# Minibinder variants against a nucleotidyltransferase substrate binding protein like protein

The target is a nucleotidyltransferase substrate binding protein like protein from Gammaproteobacteria.

Target sequence: MTRFLNKLATIDRCLKRIREVYDLAKEQFDTDYTSQDSIILNLQRACEASIDAVNILNKQHNTGIPQSSRDSFELLKKAGLISSPLALNLQKMVGLRNVAVHDYQTLNLEIVKHVVENKLSDFEDFIASVKELEA

Starting binder: QSILELGKNEEDMVDVLAALYFKQQRKRYGPGSSKLVSKQDYIDFFAWLSEEVLRSILQYAVDNGEDEDFEESDLNANQ

In silico complex, binder last:
């Protein structure tokens, strides 16, 4: 399995773990700080794997040298490899990753629950959009 | 006036919340923290959330006095 496909598999494992932890904690989630921390850590890892996957594609497709993670998405878009809407979603994922790593306190309970319940499909959509783009 | 009036639509709520959280980060961790989590990072993060969640977070900040020292000039601050 290539480095790129390993990153996509990492995203998938993170999503499965998030759903498992959330489902098991259910009514107790609001006070289950271990489950909350596990979910935030796996969200961070999924974001990091997504950024890594994009950087691999830029190298494989020789799209240029990115100046930042945001520029990495712009290079793929300019090369015609990803759509504008997908590039915007990747920017949002960079935002989440930076907050999770450097300002953990911003990830309060309401935000975490919202992301788990409504936003995990964005990671699945990313995987589906890029899985056939490896050179 | 209040951050509720400044955040009258989804895009404005994103900007207001990003400015508020950016200011709180600098107060908590010092001015250099803007290199780790930029205002753009907060904008991107909040833009990912639904309008209902943005409104809830904005209301929570008001209810808990987290906006007491917020000024309209904070919308333009990047440092």

All structures and binding effects here are computed rather than measured, and could be mistaken.

## 1. L49V

If the starting binder is given L49V, it is predicted to bind the target less strongly. In the loop between binder helices 2 and 3, either side chain rests against target I111 and H114. The shorter valine may fill this space less well, and binder R28 also loses its hold on target Q105.

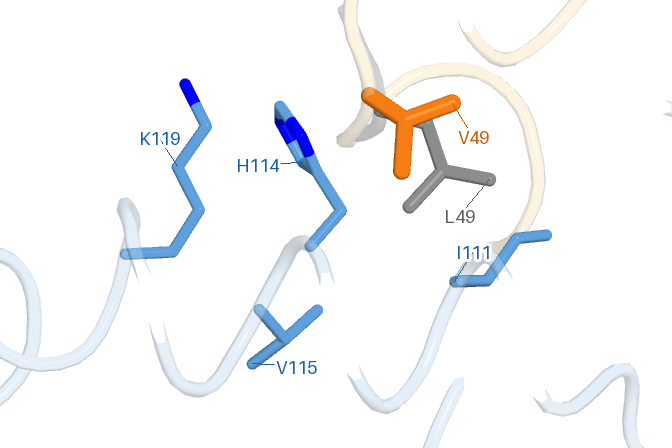
L49V beside target I111 and H114, with the old side chain gray, the new one orange and target residues blue. The close-ups each come from a single predicted structure, whose polar contacts are dashed; the description keeps to bonds found in a majority of the models.

## 2. V53N

With V53N, the computed affinity for the target falls. This helix 3 position still meets target H114, but binder L49 leaves target I111 and binder F45 leaves target T106. The polar amide may fit poorly enough here to shift the surrounding packing.

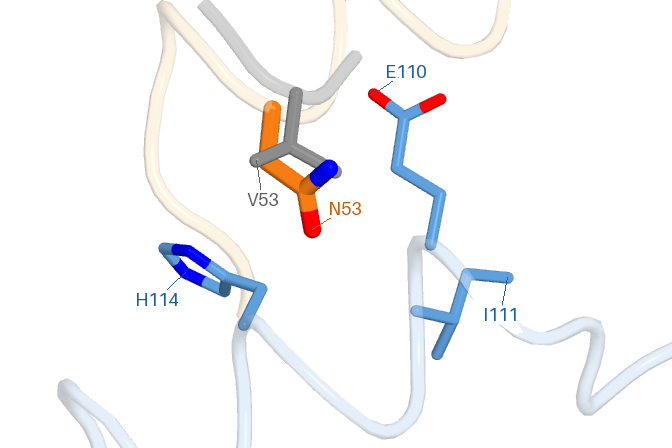
V53N with target E110, I111 and H114.

## 3. Y42Q

Put simply, Y42Q is expected to make the binder stick far less tightly. From helix 2, the tyrosine lies against target V99 and hydrogen-bonds to target D103. Glutamine makes no lasting contact, probably because it lacks the ring's surface and reach. Binder L36 and V37 also come away from target H102.

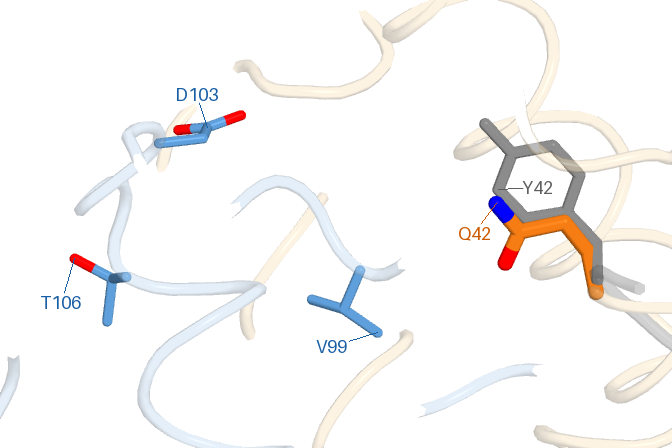
Y42Q with target V99, D103 and T106.

## 4. D41Y and D44L

The variant with D41Y and D44L is likely to bind far less avidly than the current lead, still the starting binder. On helix 2, D41 hydrogen-bonds to target N98 and D44 forms a salt bridge with target R70. Their replacements still touch those residues but make neither bond. Packing seems a poor substitute for polar pairing here, though the cost cannot be assigned to either change alone.

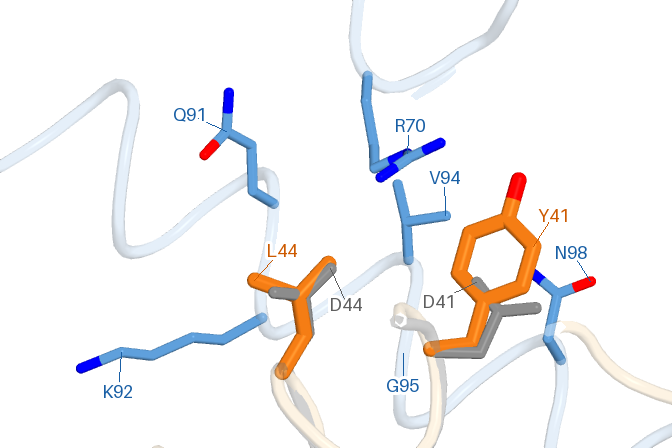
D41Y and D44L with target R70, Q91, K92, V94, G95 and N98.

## 5. W48D

If the binder carries W48D, it is predicted to bind much less strongly. At the end of helix 2, tryptophan nestles among target K92, L96, V115, K119 and F123 and hydrogen-bonds to target D122. The aspartate variant cannot be placed reliably on the target. A small, charged group presumably suits this largely hydrophobic pocket badly.

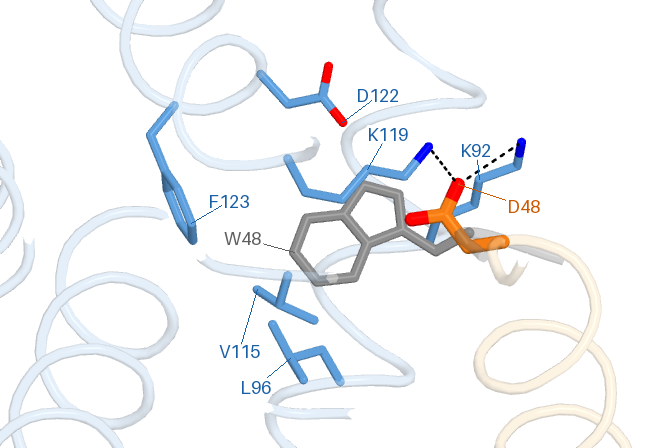
W48D with target K92, L96, V115, K119, D122 and F123.

## 6. W48Q

With W48Q, the modelled affinity falls sharply. Again no dependable binding arrangement emerges. Glutamine is neutral, so the loss of hydrophobic bulk is a likelier explanation for both results than charge alone.

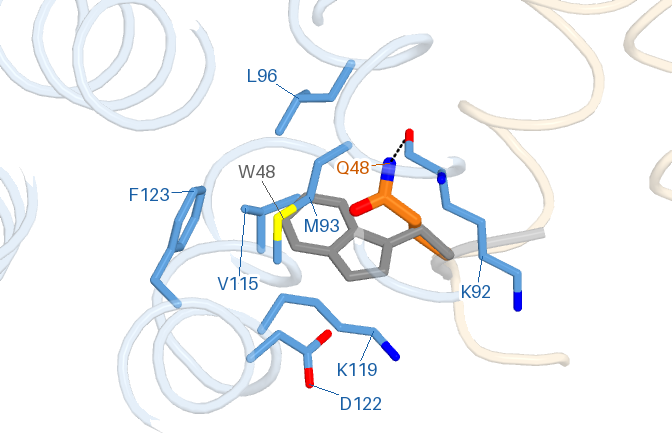
W48Q with target M93, L96, V115 and F123.

## 7. Y29H and V53A

Together, Y29H and V53A are predicted to make the binder stick more tightly. On helix 1, histidine only grazes target H102 and D103, much as tyrosine did, while alanine keeps valine's contact with target H114. Elsewhere, binder Y21 gains a hydrogen bond to target N108 and binder Q25 reaches target D103, although binder F45 and L49 lose some packing.

The smaller side chains may let the binder settle differently, but neither change is tested alone. Both are carried forward in the current lead.

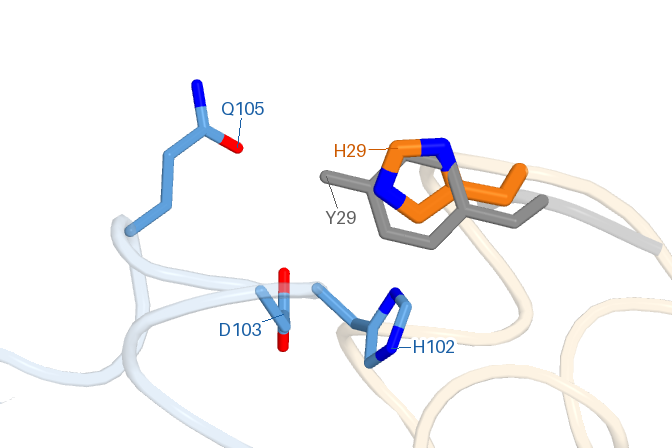
Y29H with target H102, D103 and Q105.

## 8. R28K and A53E

The variant with R28K and A53E is likely to bind much less avidly than the current lead. On helix 1, lysine preserves arginine's salt bridge to target D103 but gives up its hydrogen bond and packing with target Q105. Glutamate still touches target H114, bringing bulk and charge where alanine had little bulk and no charge. Either change, or both, could be responsible.

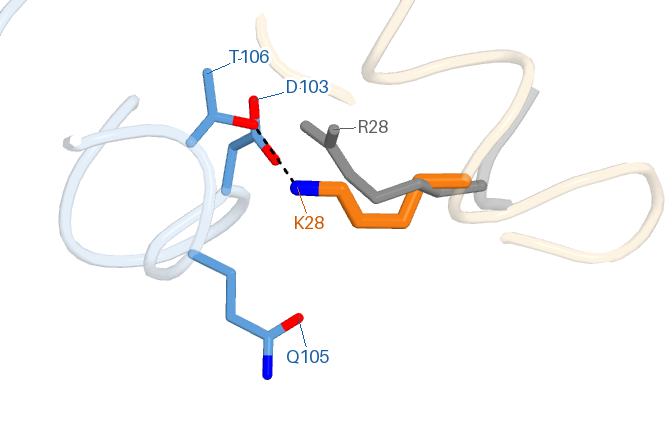
R28K with target D103, Q105 and T106.

## 9. W48L

If the current lead takes W48L, it is expected to bind less strongly. Leucine lies against target K92, M93 and L96, but lacks tryptophan's contacts with target V115, K119, D122 and F123. It appears to suit the pocket chemically while filling only part of it. The hydrogen bond from binder Y21 to target N108 also disappears.

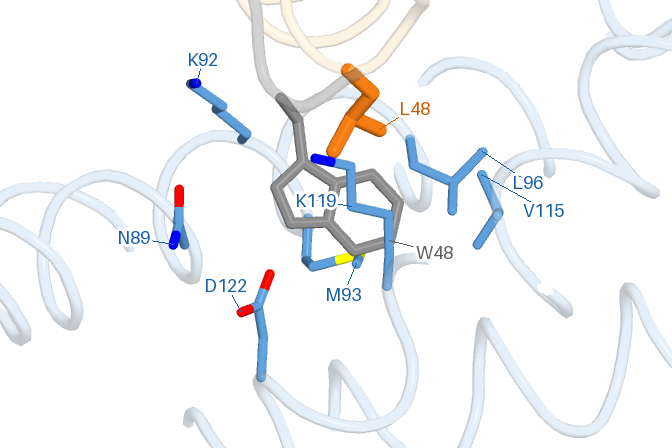
W48L with target K92, M93, L96, V115, K119 and D122.

## 10. A53Y

With A53Y, the predicted affinity falls. Tyrosine meets target H114 as alanine does, but binder Y21 and Q25 lose their links to target N108 and D103, respectively. A large ring here may nudge the binder out of the position that allows those helix 1 contacts.

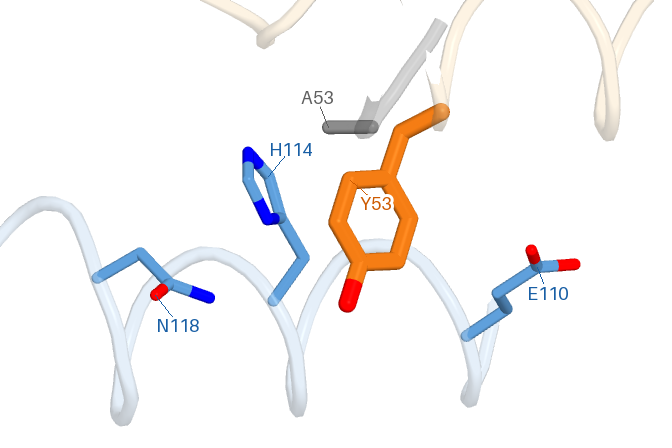
A53Y with target E110, H114 and N118.

## 11. L36F and A47R

In short, L36F and A47R make the modelled binder stick less tightly. Binder position 36, in the loop before helix 2, stays against target H102, and position 47 on helix 2 only brushes target K92 before and after. These local contacts do not explain the result. Farther off, binder F45, F46 and Y60 lose some packing, which cannot be traced to either change alone.

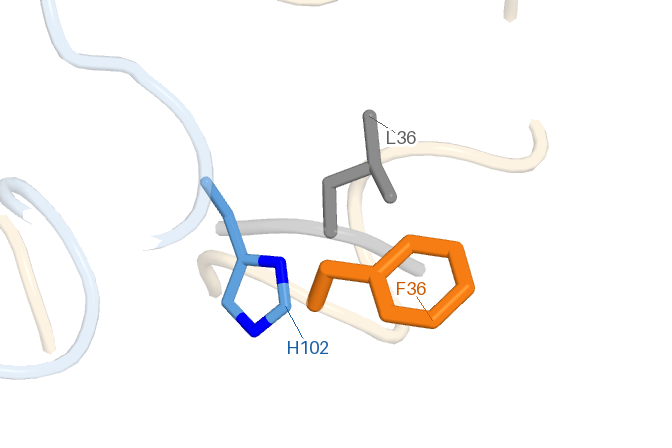
L36F with target H102.

## 12. Q25H and F45K

The variant with Q25H and F45K is likely to bind far less avidly than the current lead. Beforehand, Q25 on helix 1 touches target D103, and F45 on helix 2 covers target G95, L96, L107, I111 and V115. Afterwards, the model offers no trustworthy complex. Burying lysine's charge in that hydrophobic patch is a plausible cause, though Q25H may contribute.

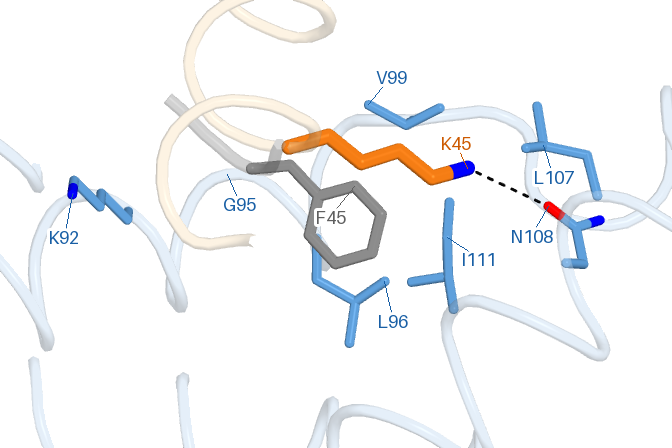
F45K with target G95, L96, V99, L107 and I111.

## 13. F45L

If the binder is changed by F45L, it is predicted to bind more strongly. Leucine keeps target L96 and I111 and adds V99, while letting go of target G95, L107 and V115. Binder W48 now also reaches target M93, and the backbone of binder S50 hydrogen-bonds to target H114. A smaller hydrophobic residue may let its neighbours seat better. F45L joins the current lead.

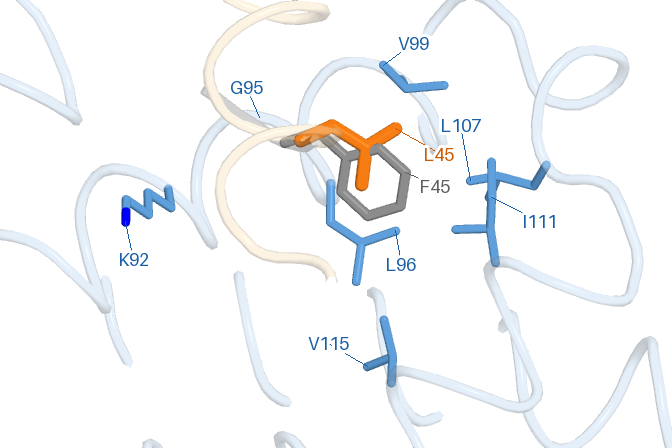
F45L with target G95, L96, V99, L107, I111 and V115.

## 14. W48L alongside L45

With W48L now made alongside binder L45, the computed affinity stays about where it was. The new leucine makes the same contacts as in design 9, but this time nothing is lost elsewhere, and binder Q40, L45 and L49 gain packing. The value of tryptophan thus seems to depend on its neighbours. The current lead keeps W48.

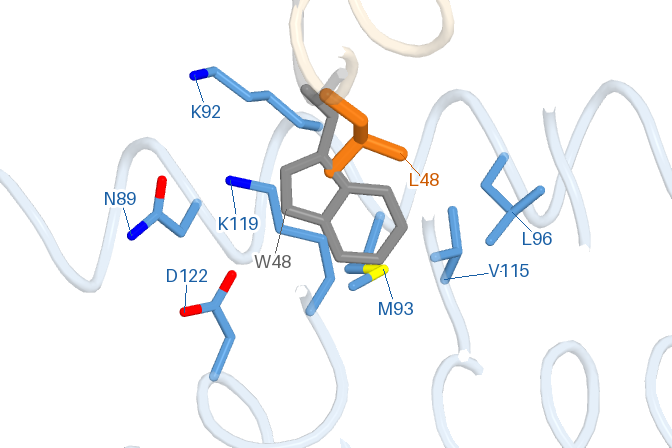
W48L with target N89, K92, M93, L96 and V115.

## 15. L49H

Put simply, L49H is expected to make the binder stick more tightly. Histidine keeps the loop's contact with target H114 and adds a hydrogen bond to the backbone of target I111. Neither a leucine nor a valine side chain can make that bond, which may explain the gain. Binder H29 and S56 also form hydrogen bonds, to target D103 and E110 respectively. L49H is carried forward.

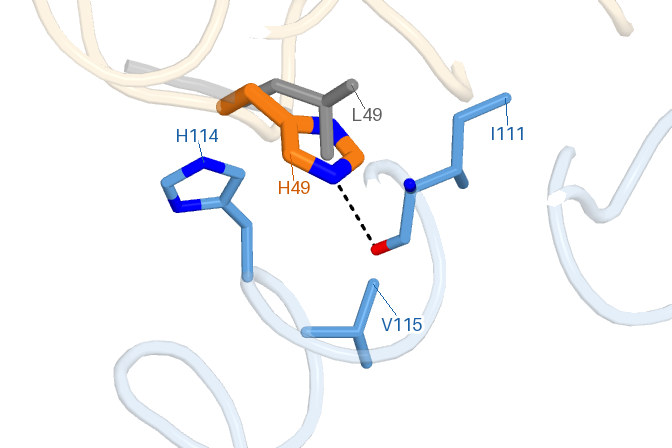
L49H with target I111, H114 and V115.

## 16. I57R

The I57R variant is likely to bind far less avidly than the current lead. On helix 3, isoleucine fits against target E110, I111 and H114, whereas arginine leaves the binder's placement uncertain. Despite the nearby glutamate, the site probably needs compact hydrophobic packing that a long, charged side chain cannot supply.

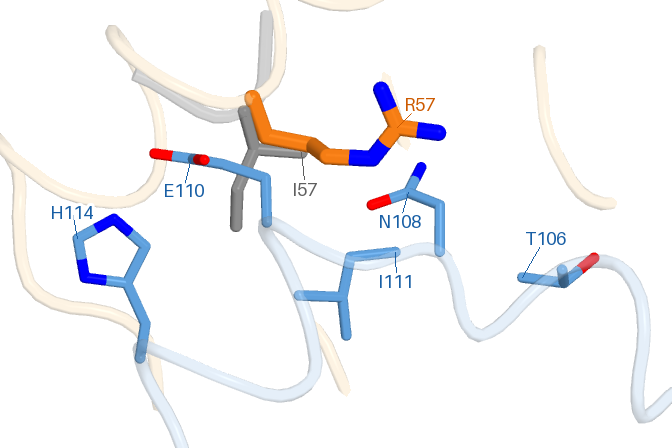
I57R laid onto the earlier design's pose, with target E110, I111 and H114.

## 17. A53S

If the binder is given A53S, it is predicted to bind about as strongly as the current lead. Serine stays against target H114 and hydrogen-bonds to it and to target N118. However, binder S56 loses its hydrogen bonds to target E110 and H114, and binder I57 parts from target H114, so gains and losses may cancel. The current lead keeps A53.

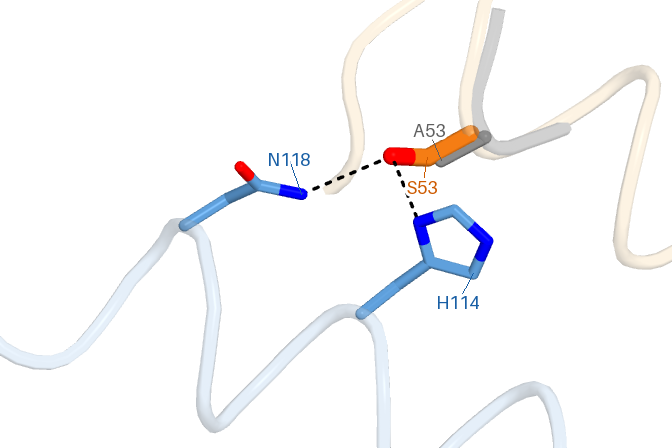
A53S with target H114 and N118.

## The final binder and what the target favors

The best overall is design 15, which carries Y29H, F45L, L49H and V53A and is predicted to bind far more strongly than the starting binder.

Final binder: QSILELGKNEEDMVDVLAALYFKQQRKRHGPGSSKLVSKQDYIDLFAWHSEEALRSILQYAVDNGEDEDFEESDLNANQ

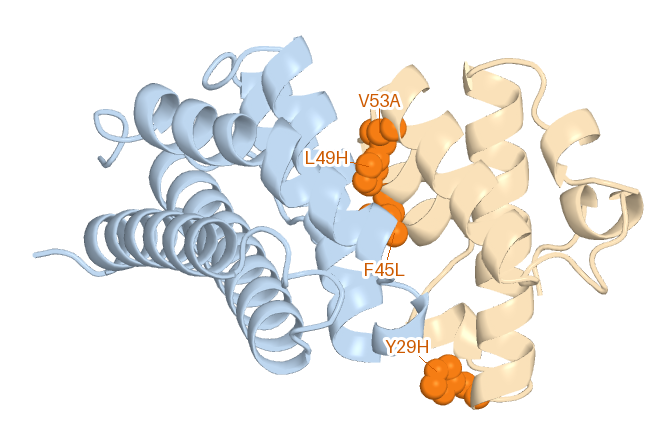
The whole final complex, with the target pale blue, the binder pale orange and side chains that differ from the start as orange spheres.

The predictions favor a hydrophobic centre, with binder positions 45, 48 and 57 covering the target surface around L96, V99, I111 and V115. Leucine is preferred to phenylalanine at 45, and isoleucine suits 57. Tryptophan suits 48, where leucine matches it alongside L45 but not F45.

Around that centre, they favor specific polar partners. Binder Y42 and R28 pair with target D103, the arginine also reaching target Q105, while binder D41 and D44 pair with target N98 and R70. Of these binder residues, only Y42 is tested alone. Near target H114, the preference is for histidine at binder position 49 and a small alanine or serine at 53.

The models argue against charged side chains in the hydrophobic centre, polar ones at binder position 48, larger ones at 53, and trading the surrounding hydrogen bonds and salt bridges for bulk.